Mutating a minibinder against cellular retinoic acid-binding protein 1

The target is cellular retinoic acid-binding protein 1: MVEQDNMDAYLAALDINFALRKIVCLLKPTKEITHDPATGTMKIKTITTFKNFFMDFVIGKEFTEDLGPVDGRTCQTTVSWEGDKLLCVQRGEKQGRGWTHWLEGNKLHLELRVEDVVAKQVFQKE

The starting binder, which serves as the first baseline, is: GEESEAAERRRLMFFYYFTQAAIRIAIELLDETDDPEKREELMEILRELQRLEAEYFRRIQENQ

Predicted structure:
Amino acid sequence: MVEQDNMDAYLAALDINFALRKIVCLLKPTKEITHDPATGTMKIKTITTFKNFFMDFVIGKEFTEDLGPVDGRTCQTTVSWEGDKLLCVQRGEKQGRGWTHWLEGNKLHLELRVEDVVAKQVFQKE
Amino acid sequence: GEESEAAERRRLMFFYYFTQAAIRIAIELLDETDDPEKREELMEILRELQRLEAEYFRRIQENQ
């Protein structure tokens, strides 16, 4: 991760305590993304110094997502293509929750959304 | 209802474990950091995390 913007406000909108937010904002995660077009499956692995996080899904198919390590919630989550961007909608208690991943050159962009809050992370391909 | 109470208990347990992990990370960062100003900030964060851990533990006890 080479850039991070507004993550504290995003976590605050998820009702996360300020000390926890300070620790999370110090993490510098790495992403590993695998796509199997034959099965339509995708795996997103987020690597941090304390824990690795995994998403394993079929594009277009709703699944129950455990966001416990983030804010202790579960969501009904759907990931789909919107043009060349990967769009995620996380339906649950918080309105407008979701994310969008897209590529620009050798950089992976991530936009995180909840209610009126938008945060951004940028990852550089190694 | 019962689903709402179960959901609340799951959230308390997740935050309890999340806080414990954050305490470990804060301690590791203190071991790596020599900057007095940064060390003071980390100590303040650690004190709040320890208070928060005790609060989550207490609430878990109250929810059985």

All structures and outcomes here come from computed predictions of the interface, and none is measured.

The first variant carries Y16H, at a position in the binder's first helix that has no steady contact with the target. The predicted interaction is essentially unaffected. Histidine makes no lasting contact either, which probably explains why the exchange matters so little. The baseline keeps Y16.

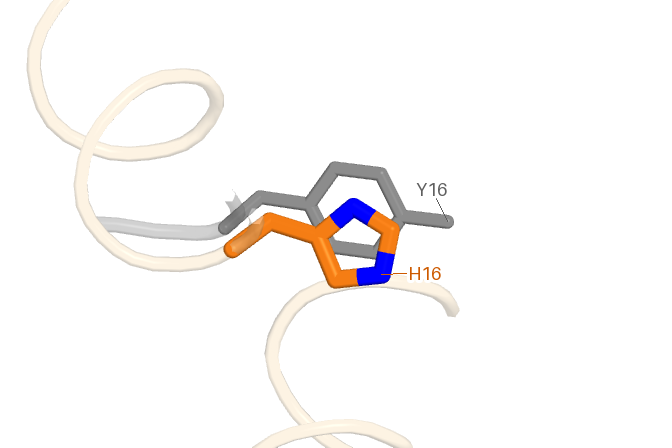
Close-up of Y16H, with the old side chain gray and the new one orange; target residues, blue in close-ups, are too distant to appear here. These views use one predicted model apiece and draw its polar contacts as dashes; the text follows the consensus of the predictions, so the two can differ.

E48R reverses a charge in the second helix, where binder E48 hydrogen-bonds to target N17 and rests against target F18 and A19. The mutation makes the modelled binding far worse and is dropped. No reliable bound arrangement emerges. The longer, positive arginine may fit poorly against this part of the target.

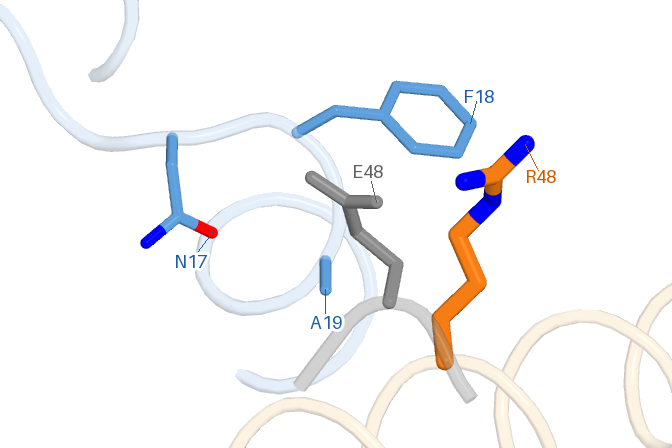
E48R beside target N17, F18 and A19.

I45S/E48M/L49I alters the same glutamate along with binder I45, which touches target A19, K22 and I23, and binder L49, which touches target A19 and L20. The combination is predicted to render the binder far less potent than the baseline and is set aside. The binder cannot be placed with confidence. A small polar serine on a hydrophobic patch is a plausible cause, although the three effects cannot be separated.

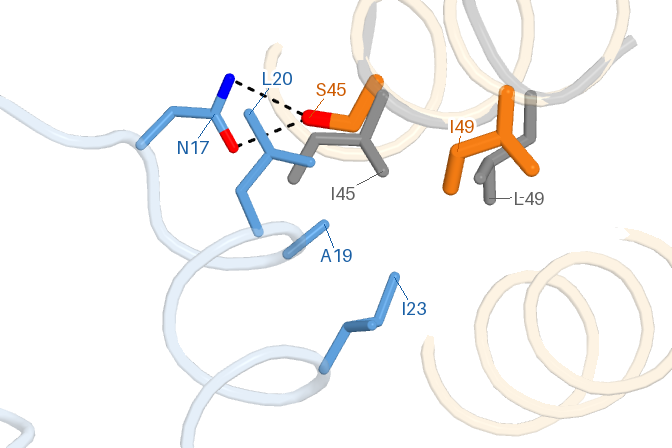
I45S and L49I near target N17, A19, L20 and I23, with the old binder superposed on the new pose.

In A21G/A22K/L52R, the binder's original A21 meets target F50, A22 meets target I23, and L52 meets target N17 and L20. This mutant is expected to bind far less avidly, so the baseline stands. Its position on the target is uncertain. Two charges arrive at largely nonpolar contacts and glycine tends to loosen a helix, so any of the mutations could contribute.

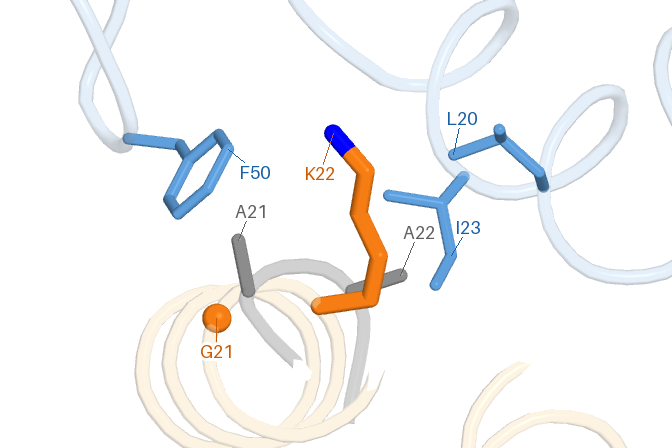
A22K and A21G with target L20, I23 and F50.

E28D shortens an acidic side chain in the first helix that does not consistently reach the target. The computed verdict is roughly neutral for binding. Aspartate keeps the charge and also stays out of contact, so the interface probably changes little. E28 is retained.

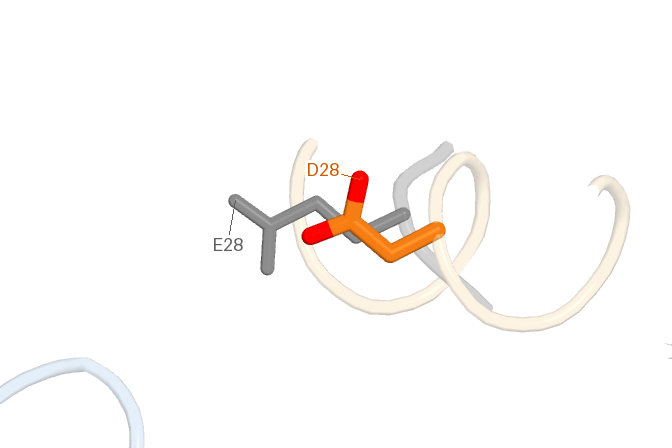
E28D, with no target residue near enough to draw.

R11K/L49V/L52V trims both binder leucines that touch target L20. It also replaces binder R11, which hydrogen-bonds to the backbone of target D71, lies against target G72 and sits near the like charge of target R73. These mutations are expected to weaken binding greatly and are not kept. No dependable complex is obtained. Each is chemically conservative, but valine has less reach than leucine and suits a helix less well, while lysine offers fewer hydrogen bonds than arginine.

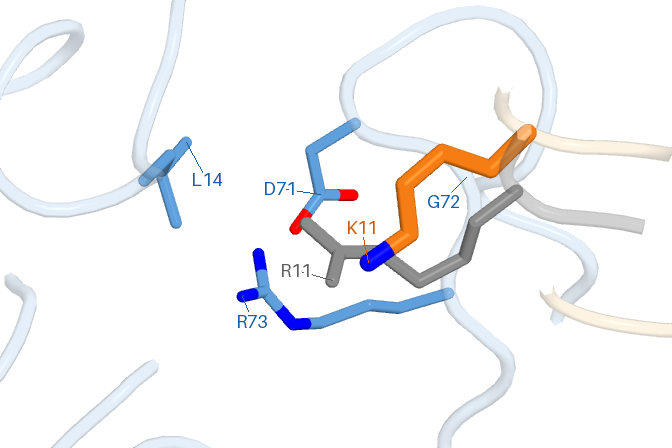
R11K from the triple mutant, with target L14, D71, G72 and R73.

R11Q removes the positive charge from that same contact with the target's D71 to R73 stretch. The modelled interaction is about the same, and R11 stays. Glutamine lies against target G72 and hydrogen-bonds to its backbone. The new bond, perhaps with relief from repulsion by target R73, may offset the lost bond to D71.

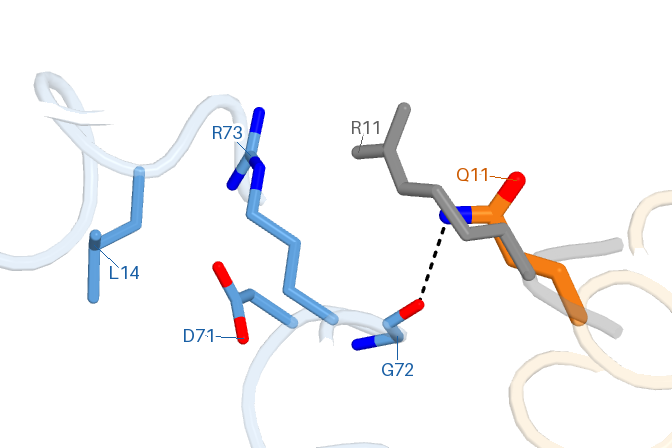
R11Q with target L14, D71, G72 and R73.

A22L enlarges the binder alanine that faces target I23. The mutation makes predicted binding worse and is discarded. The binder has no well-defined placement. Although leucine is hydrophobic like its surroundings, the result suggests that there is room here only for a small side chain.

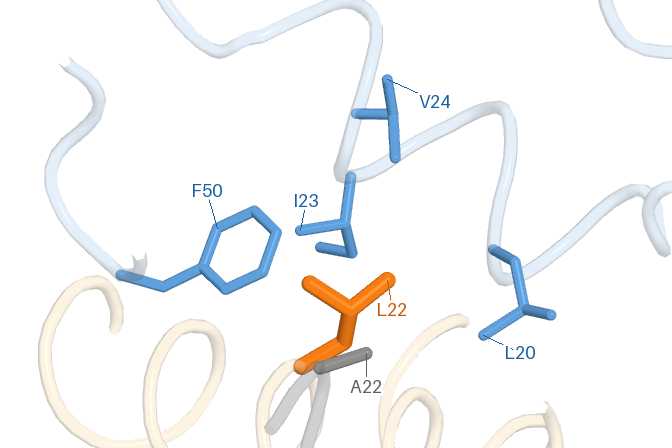
A22L among target L20, I23, V24 and F50.

E48A cuts back the binder glutamate that bonds to target N17 and touches target F18 and A19. It is predicted to leave the binder about as potent as the baseline, which remains unchanged. Alanine only grazes target A19, while binder F15 gains a contact with target L20. The hydrogen bond thus seems dispensable in this design, and the cost of E48R more likely comes from arginine's bulk or charge.

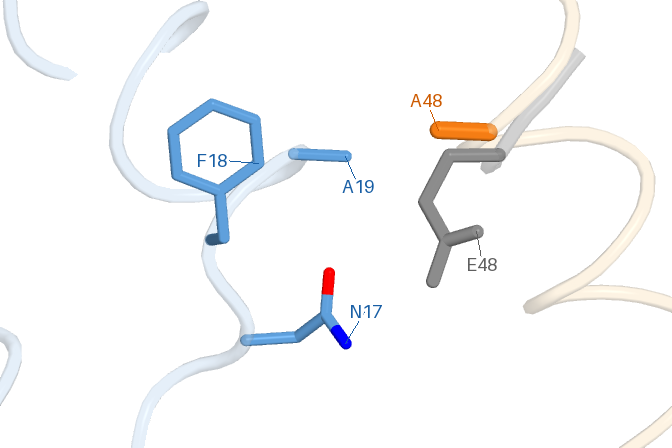
E48A beside target N17, F18 and A19.

R11K now appears alone, replacing the arginine that contacts target D71 and G72. The mutant is expected to bind much as the baseline does and is not adopted. Lysine loses both contacts and remains near target R73, apparently at little cost. This points to L49V and L52V, singly, together or in combination with the lysine, as the likely source of the earlier triple mutant's decline.

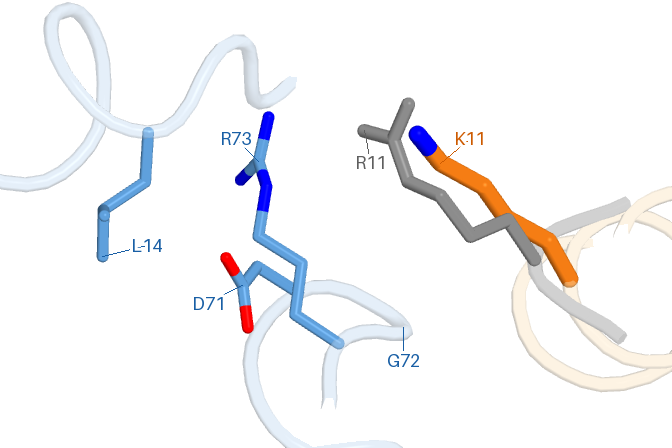
R11K alone, with target L14, D71, G72 and R73.

F14Q/I25V/I45L spans both helices. Binder F14 touches target G68, I25 touches target I23 and F50, and I45 touches target A19, K22 and I23. The computed verdict is stabilizing for binding, and this variant becomes the baseline. Binder Q14 reaches target G72 as well as G68, while V25 and L45 keep their predecessors' partners. Elsewhere, binder F18 gains target I16, and binder T19 gains target L20 as binder L49 loses it. Glutamine may suit the backbone around the target's glycines, or the aliphatic changes may let the helices settle better, but no single mutation can be credited.

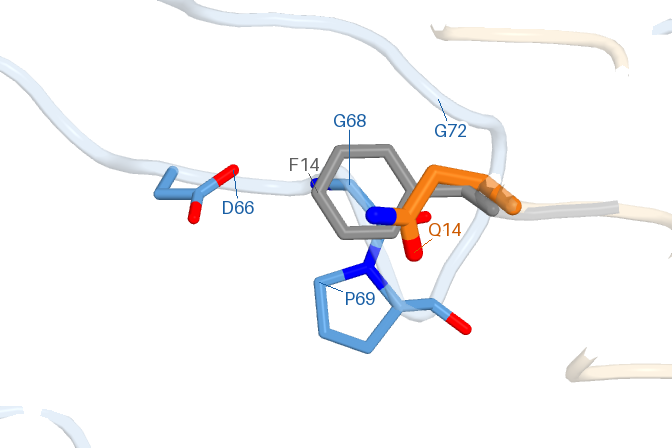
F14Q with target D66, G68, P69 and G72.

E48A is repeated on the new baseline, where the glutamate only brushes target F18 and A19. The predicted interaction suffers greatly, so E48 stays. No trustworthy binding mode is found, and the loss of such light contacts does not explain why. A mutation tolerated in one sequence evidently needs testing again when other positions change.

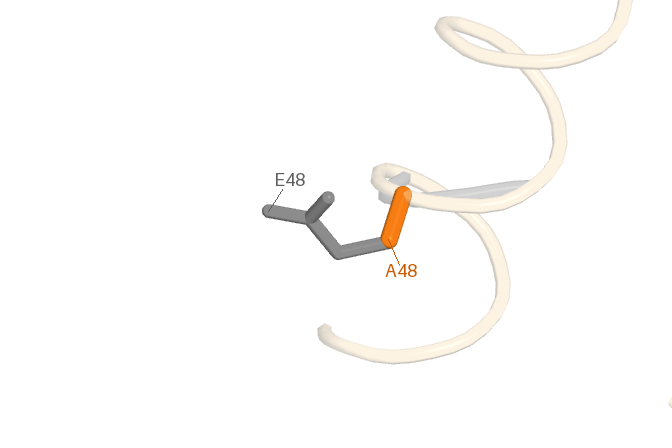
E48A with the old binder superposed on the new pose and no target residue close enough to draw.

A21E/L29A/L45I puts a charge where binder A21 meets target F50, shortens L29, which skims target L26, and restores isoleucine where L45 meets target A19, K22 and I23. Together they make modelled binding far worse, and the baseline is kept. Binder E21 and I45 retain those partners, but A29 has no steady contact. Binder E48 regains its bond to target N17 and its packing with A19, and binder L49 regains target L20. Meanwhile, binder R11 leaves target D71 and R73, and Q14 leaves target G72. The binder seems to shift away from that loop, and a carboxylate beside an aromatic ring may add a penalty, though neither explanation is isolated.

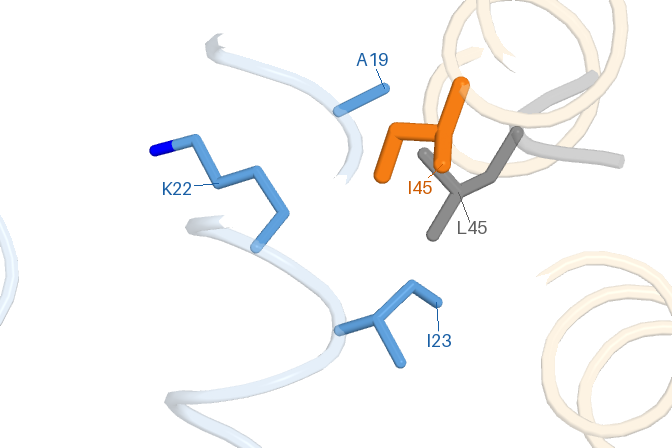
L45I against target A19, K22 and I23.

Q14L/T19I/L45D changes binder Q14, next to target G68 and G72, T19, next to target L20, and L45, next to target A19, K22 and I23. It is predicted to render the binder far less potent and is not carried forward. The bound geometry is unresolved. Despite the nearby target lysine, aspartate is probably costly to bury on this mostly nonpolar patch, although the other mutations may share responsibility.

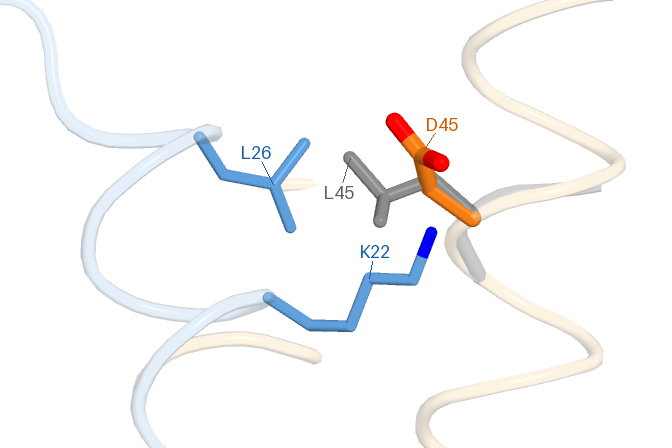
L45D near target K22 and L26, with the old binder superposed on the new pose.

A21F places an aromatic ring where the binder's alanine touches only target F50. The mutant is expected to bind more avidly and becomes the baseline. Binder F21 contacts target L27, F50 and K51, and binder E28 now reaches target F50 too. The ring probably covers nonpolar surface that a methyl group leaves exposed. Adjacent positions can thus differ sharply, since the enlargement in A22L is disfavored.

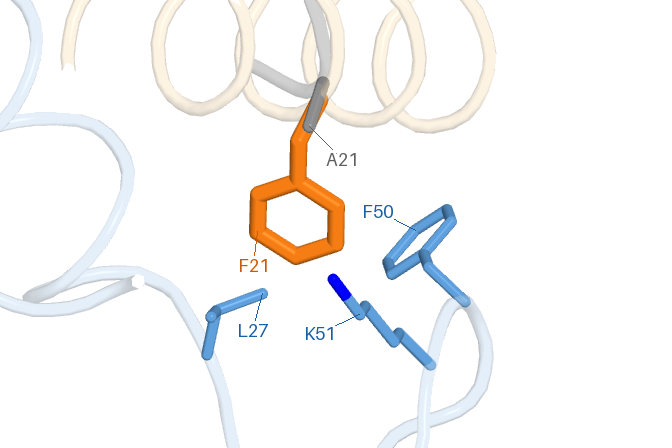
A21F with target L27, F50 and K51.

R11H/F18W/L42I replaces binder R11 at target D71 and G72, binder F18 amid target I16, L20 and V24, and binder L42, which lightly touches target L26. The set is expected to weaken binding greatly and is dropped. The prediction gives no convincing placement. Tryptophan may be too large for the space that phenylalanine fills, but none of these mutations is tested alone.

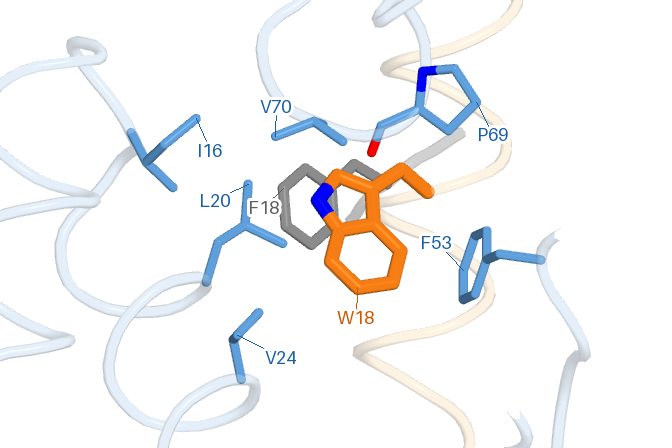
Binder F18W among target I16, L20, V24, F53, P69 and V70.

The best design carries F14Q/A21F/I25V/I45L, has a confidently modelled interface and is predicted to bind far better than the starting binder: GEESEAAERRRLMQFYYFTQFAIRVAIELLDETDDPEKREELMELLRELQRLEAEYFRRIQENQ

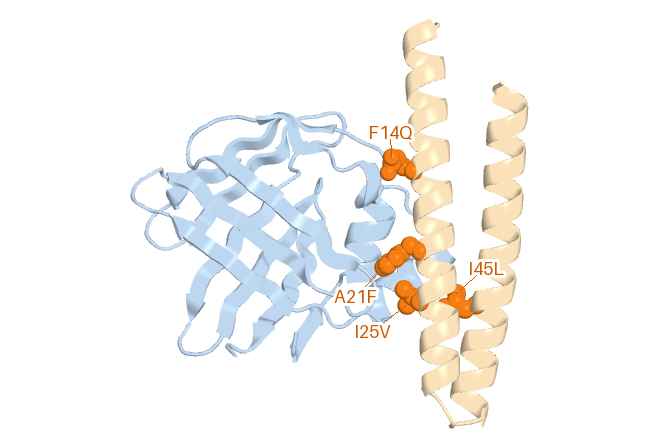
The final complex, with the target pale blue, the binder pale orange and the side chains that differ from the start shown as orange spheres.

The predictions favor a binder that lays a hydrophobic face across target A19, L20, I23, V24 and L27 and extends it to target I16 and F50. On the binder's first helix, this means phenylalanines at 15 and 18, a small residue at 22, a compact aliphatic one at 25, and phenylalanine at 21, the only gain traced to a single mutation. On the second helix, leucines at 45, 49 and 52 carry the packing. Polar side chains suit the edges: binder R11 and Q14 meet the target around G68 to G72, with glutamine or lysine also tolerated at 11 in the starting design. Binder E48 is best retained even when its contacts look slight.

The predictions argue most directly against leucine at binder position 22, arginine at 48 and, once F14Q/I25V/I45L is present, alanine at 48. With less certainty, because the evidence comes from combined mutations, they also disfavor polar or charged residues at 21, 22, 45 and 52, glycine at 21, valines at 49 and 52, and tryptophan at 18.